Mutating a nanobody against a FeS cluster biogenesis domain

The starting design is a 119-residue nanobody that sits mainly against the strands of a FeS cluster biogenesis domain-containing protein from Gammaproteobacteria. All structures and binding effects here, however believable, are computed rather than measured.

Target: MITVSPAAAEQIRKSAEETDAEGMCLRVAARVTPDEALDYGMGFDDPRDDDLRNTSEGIDIVVAPSSADLLHGTHIDYVQLETGEYNFIFQNPNDPAQKPIKE

Starting nanobody: QVKLQESGGGLVQPGESLTLSCAVSVRFFPFYSLGWYRQAPGKQREMVASITIGGTTNYLDSVKGRFTVSRDNTKNTVKLQMNSLKPEDTAIYYCNADNSVLRPGDEYWGQGTQVTVSS

Here is the predicted structure of the unmutated complex.
Amino acid sequence: MITVSPAAAEQIRKSAEETDAEGMCLRVAARVTPDEALDYGMGFDDPRDDDLRNTSEGIDIVVAPSSADLLHGTHIDYVQLETGEYNFIFQNPNDPAQKPIKE
Amino acid sequence: QVKLQESGGGLVQPGESLTLSCAVSVRFFPFYSLGWYRQAPGKQREMVASITIGGTTNYLDSVKGRFTVSRDNTKNTVKLQMNSLKPEDTAIYYCNADNSVLRPGDEYWGQGTQVTVSS
């Protein structure tokens, strides 16, 4: 199950309107990097029969089986970074880079 | 029709600064990881700096502390601030936009801009 904040959902809907993707699902994907972190991907797509699917804040979210374990419990927010620009962030308990193991 | 257009290259003296900018016309810009790569004559192309869709940055060791990558999701641009330039930084610099985590082959490159640091 993947969740989005209200702010992230608003930005996702805005992106869908700007690109004629209203009514499409948000596909979220991840893969492991050589450096023990995750690379994330997002995009609009049609659902496939083997997708895991849930809805959060009115956004229909799909995840392929290959990404499902990596993304389980991820919360997507849209926040202002230190530079002043807004950006998506992925709060993911499965991401090794988000788990301080030792110093 | 996707287009990546670099600007800001040029000829500078050692120790000077340049700012590269790339205008990226992908339809879902906030969903792309962005990067700067460079290639010097006779060398392989190498990653210089990247910034993920989540805002995480990575740098080539030899440029850490001198170069800063940033993105502006409102203006669909990625920039590379290059400080304390050295002759070894001389190369063609390429902008890259990548969403291949989601879809293999969803990756785009600019034409490149020349950066020359006199020796």

Numbering is sequential along each chain, with no antibody scheme. In CDR1, F28 packs on target T19 and F44, and F31 covers target M42, G43, F44 and F88. In CDR2, I53 lies on target Y40, M42 and F90 and makes a backbone hydrogen bond to target N87. In CDR3, N99 hydrogen-bonds to the target's M42 backbone, while V101 and L102 rest on neighbouring strands. Framework N73 bonds to target Y86 and N87. Each trial mutates the parent, meaning the best design so far.

Trial 1 combines I53->V and L102->F, which together weaken predicted affinity. The shorter valine keeps target F90 but loses Y40, M42 and the backbone bond to N87. F102 covers the same target residues as the leucine: R27, G41, M42 and G43. The contacts implicate position 53, though the pair cannot prove it. The parent stays.

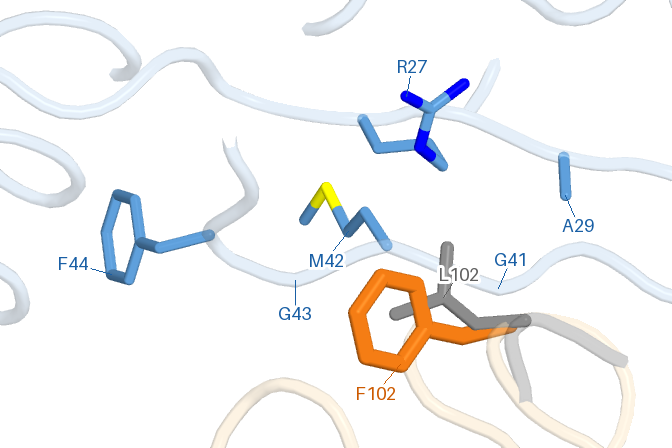
L102->F near target R27 and G41 to F44, with the old side chain gray, the new one orange and target residues blue. Only one of the repeated predictions is pictured each time, with dashes for its possible hydrogen bonds; the text counts only contacts that most of the models share.

In trial 2, given P30->H and G54->T, modelled binding stays about level. Both original residues only graze the target. H30 now packs on target F88 and hydrogen-bonds to Y78, while T54 packs on target F90 and makes a backbone bond to N87. The extra contacts bring no clear benefit, and neither mutation is kept.

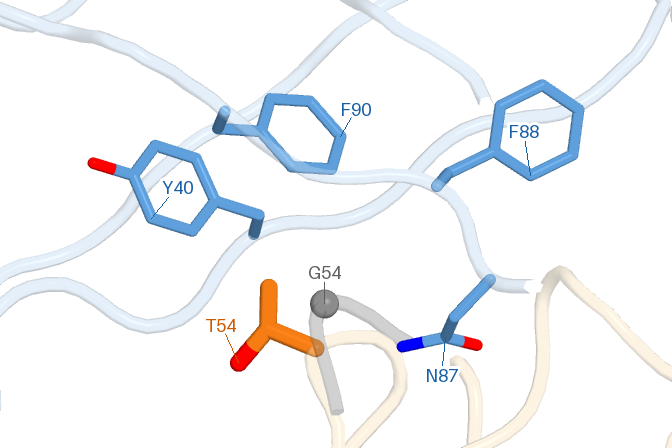
G54->T beside target Y40, N87, F88 and F90.

Trial 3's variant, G55->R with V101->F, has an estimated affinity far below the parent's. It finds no reliable binding pose, so there are no new contacts to read. G55 sits just off target N87 and F88, and V101 nestles against target A29 to R31 and D39 to G41. Either larger side chain could crowd its site, and both are dropped.

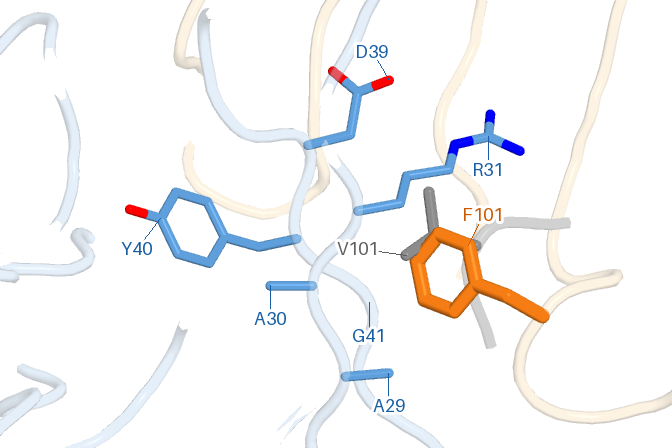
V101->F against target A29 to R31 and D39 to G41.

Trial 4 makes F31->A, which improves predicted affinity. Alanine retains only target M42 from the ring's broad patch. Meanwhile, binder F28 leaves target T19 and picks up M42 and G43, and binder R27 packs on T19. My reading is that removing the bulky ring lets CDR1 settle more comfortably. This variant becomes the parent.

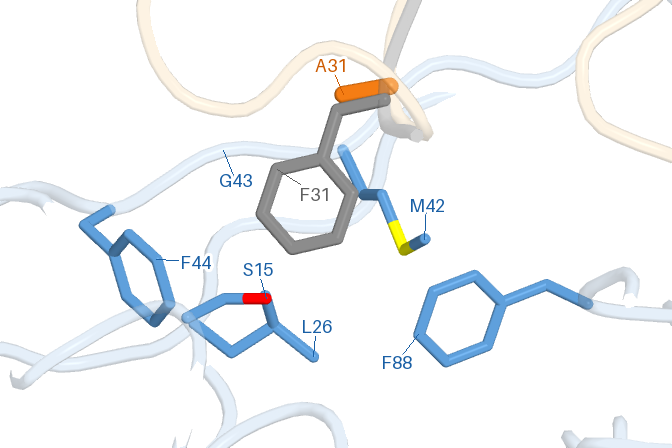
F31->A near target M42, G43, F44 and F88.

With P30->L in trial 5, computed binding rises. Proline packs on target F88, and leucine holds that contact while also reaching Q11 on the target's helix. Binder N73 gains a backbone bond to target E85, though binder F28 loses M42. A longer nonpolar side chain plausibly bridges helix and strand better. L30 is carried forward alongside A31.

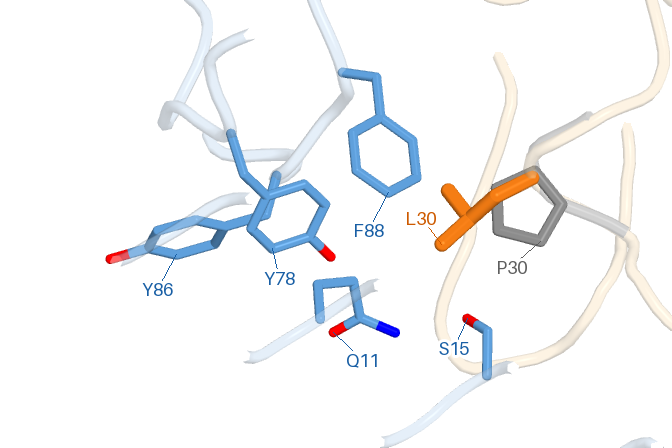
P30->L among target Q11, S15, Y78, Y86 and F88.

For trial 6, I53->S plus N99->D, estimated affinity is much lower than the parent's. Serine preserves the backbone bond to target N87 but gives up isoleucine's packing on Y40, G41 and F90. D99 loses the bond to the target's M42 backbone. CDR1 also rearranges, and the parent's salt bridge from binder R27 to target D20 breaks. Either mutation could be responsible, and neither stays.

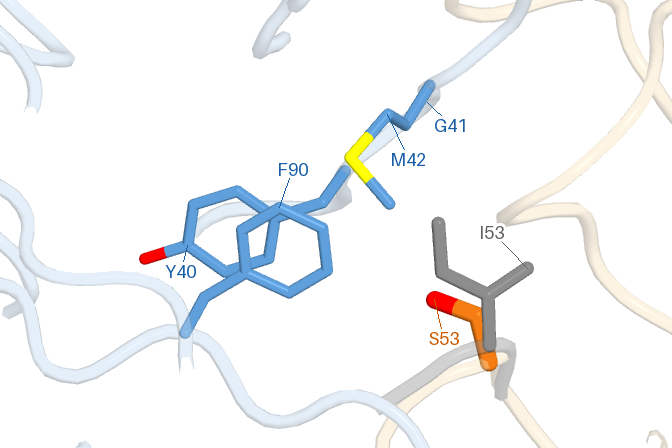
I53->S facing target Y40, G41, M42 and F90.

Trial 7 pairs G54->S with N99->D, and predicted affinity weakens sharply. The parent's G54 skims target N87 to F90 and its N99 bonds to target M42, but this variant has no dependable pose to compare. Sharing D99 with trial 6 makes the aspartate a suspect. The parent is unchanged.

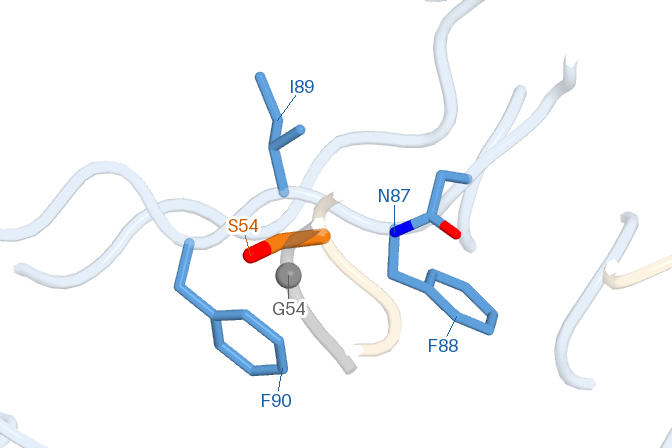
G54->S, overlaid on the parent's pose, near target N87 to F90.

Given L102->F alone in trial 8, modelled binding holds roughly steady. The ring lies on target R27 and G41 to G43, just as leucine does. Binder I53 trades target G41 for M42, and binder R103 loses the bond it makes in the parent to the target's F44 backbone. This glycine-rich surface seems to accept either large hydrophobe, which adds to the case against V53 in trial 1. The parent keeps its leucine.

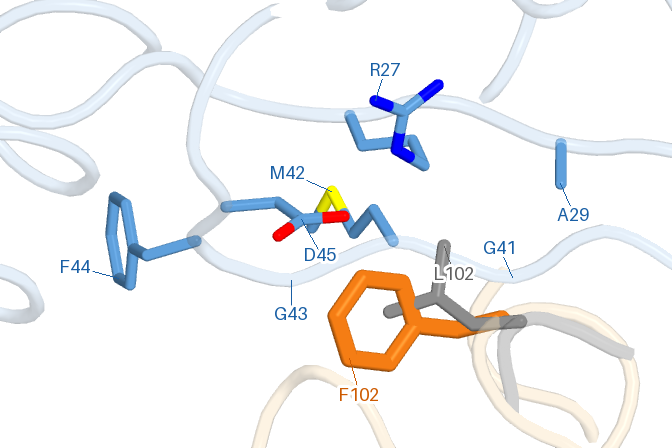
L102->F over target R27, A29 and G41 to D45.

Trial 9 tests I53->S with R103->S, for an estimated affinity far under the parent's. S53 again keeps its backbone bond while shedding the packing on target Y40, G41 and F90, and S103 no longer reaches target F44. Since that F44 bond goes at no evident cost in trial 8, I suspect the small polar serine at 53, a poor match for an aromatic patch. Both mutations are discarded.

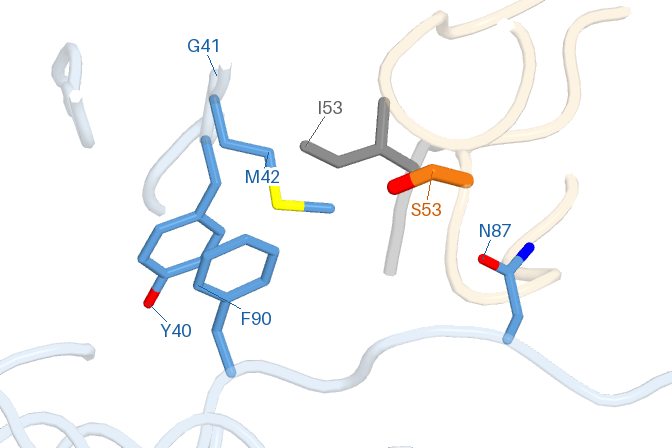
I53->S near target Y40 to M42, N87 and F90.

Trial 10, R103->H, leaves predicted affinity about as it is. Arginine's bond to the target's F44 backbone disappears, and histidine merely brushes target D45. That bond again looks dispensable, but with nothing gained, R103 remains.

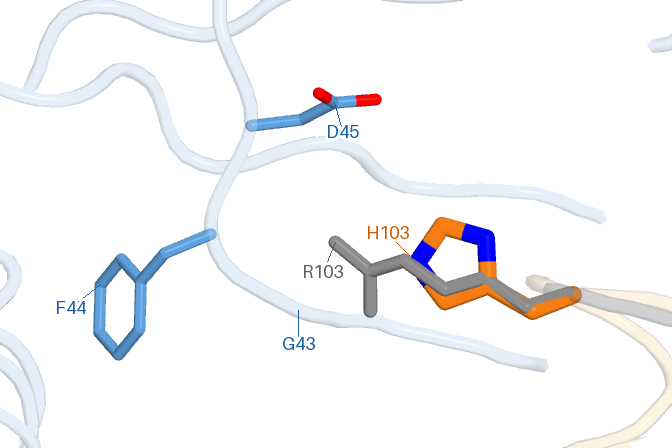
R103->H beside target G43, F44 and D45.

With V101->N in trial 11, computed binding drops steeply. Asparagine still packs on target R31 and adds a bond to the D39 backbone, but valine's packing on A29, A30 and D39 to G41 is lost. Binder L102 also slips off target G41. One hydrogen bond apparently cannot replace a snug nonpolar fit, so valine stays.

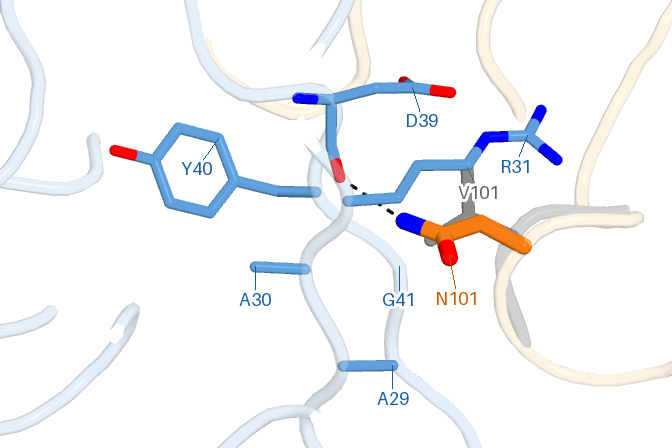
V101->N among target A29 to R31 and D39 to G41.

Trial 12's S100->T variant has an estimated affinity close to the parent's. Serine hardly meets target R31 in this parent, whereas threonine hydrogen-bonds to it. A bond to a flexible surface arginine may be worth little, since water competes for it. The mutation is not adopted.

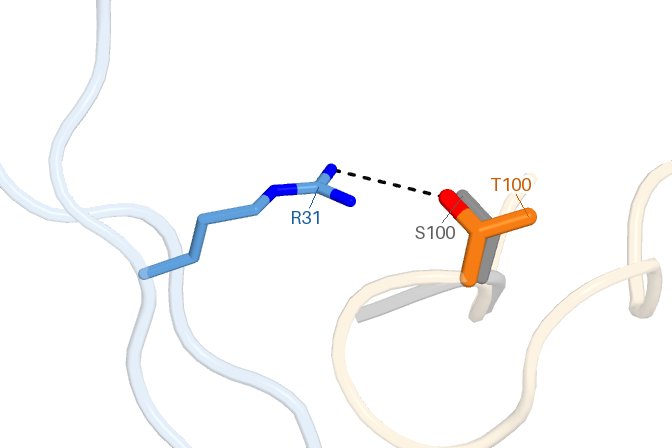
S100->T next to target R31.

Trial 13 makes N99->D by itself, and this greatly weakens predicted affinity. No trustworthy pose remains. Asparagine's amide can donate a hydrogen bond to a backbone carbonyl, the likely basis of its contact with target M42. Aspartate has nearly the same shape but is charged and cannot normally donate. This mutation alone could account for trials 6 and 7, so those say little about its partners. N99 stays.

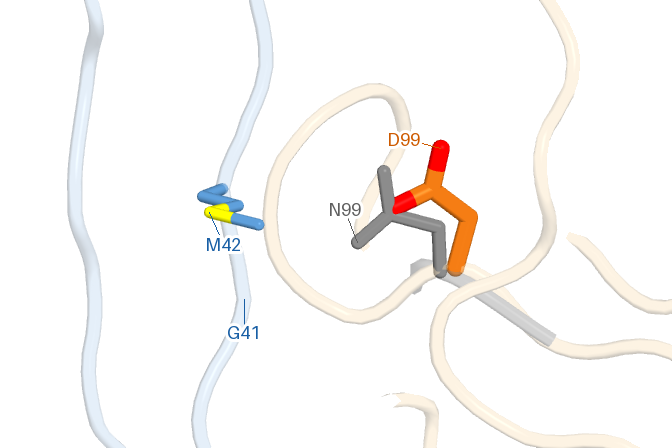
N99->D, overlaid on the parent's pose, near target G41 and M42.

In trial 14, given G54->T and N99->S, modelled binding falls a long way. T54 packs on target F90, which glycine barely reaches. S99 makes no stable contact, and binder R103 loses its bond to target F44. Since T54 is tolerated in trial 2's pair, the likelier problem is that serine is too short to reach the target's M42 backbone. The parent stands.

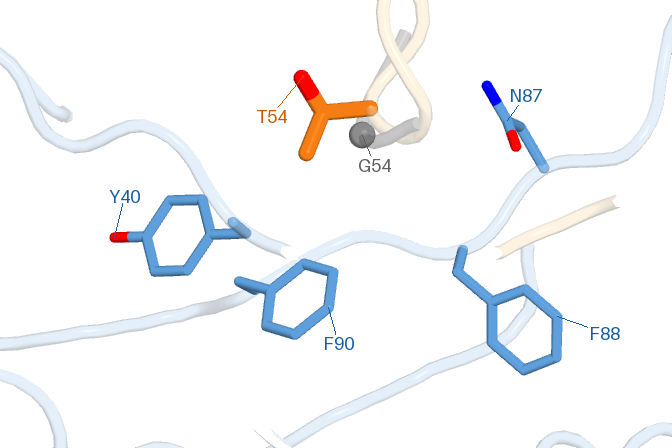
G54->T by target Y40, N87, F88 and F90.

Trial 15's F28->L variant is estimated to bind far more weakly than the parent. Phenylalanine spans target S15, G43 and F44, while leucine holds only F44. Binder R27 also loses its salt bridge to target D20, and binder N73 its backbone bond to target E85. The broad ring seems to brace CDR1 between helix and strand, and it is retained.

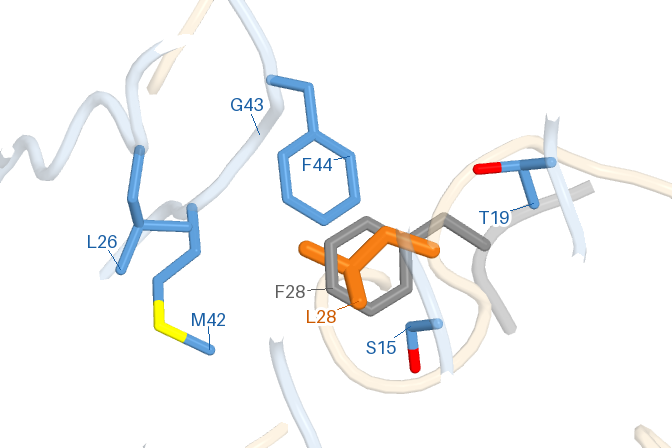
F28->L near target S15, T19 and M42 to F44.

Trial 16 combines G54->S and L102->F, improving predicted affinity. Where glycine made only glancing contact, S54 hydrogen-bonds to the target's F88 backbone and packs on I89. F102 covers the same patch as leucine. These changes come with binder I53 losing target Y40 and G41, and binder R103 losing its F44 bond. Since F102 alone is neutral on this parent, the serine probably supplies the gain, though it may need the phenylalanine. Both are kept.

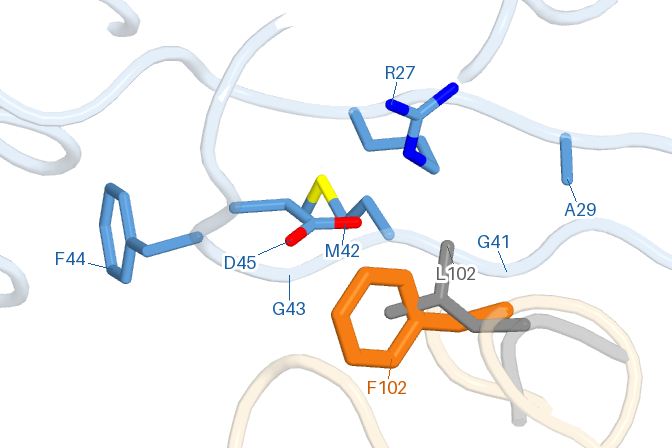
L102->F against target R27, A29 and G41 to D45.

The best design overall therefore carries P30->L, F31->A, G54->S and L102->F. Its interface is modelled with confidence, and it is predicted to bind far better than the starting nanobody.

Final nanobody: QVKLQESGGGLVQPGESLTLSCAVSVRFFLAYSLGWYRQAPGKQREMVASITISGTTNYLDSVKGRFTVSRDNTKNTVKLQMNSLKPEDTAIYYCNADNSVFRPGDEYWGQGTQVTVSS

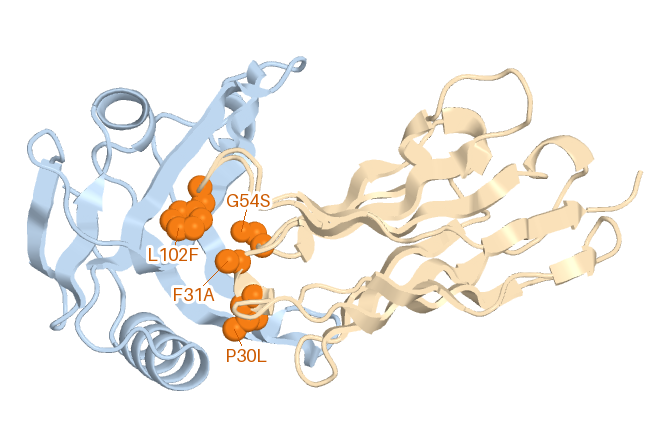
The whole final complex, with the target pale blue, the binder pale orange and side chains that differ from the start as orange spheres.

For this target, the predictions favor close nonpolar packing backed by hydrogen bonds to its strand backbones. The binder positions that seem to carry the interface are an aromatic F28 between target S15 and F44, an asparagine at 99 bonding to target M42, and a compact, nonpolar V101 between the strands. A full-sized I53 over target F90 also looks important, though it is only changed in pairs. Around these, the predictions favor leucine at 30, a small alanine at 31 and probably serine at 54, with either leucine or phenylalanine at 102. Threonine at 100 and histidine at 103 make little difference.

They argue against shrinking F28 or I53, putting aspartate or probably serine at 99, making 101 polar, or adding bulk at 55 and 101 together. Extra contacts are an unreliable guide here: several new hydrogen bonds bring no predicted gain, while removing the well-packed ring at 31 does.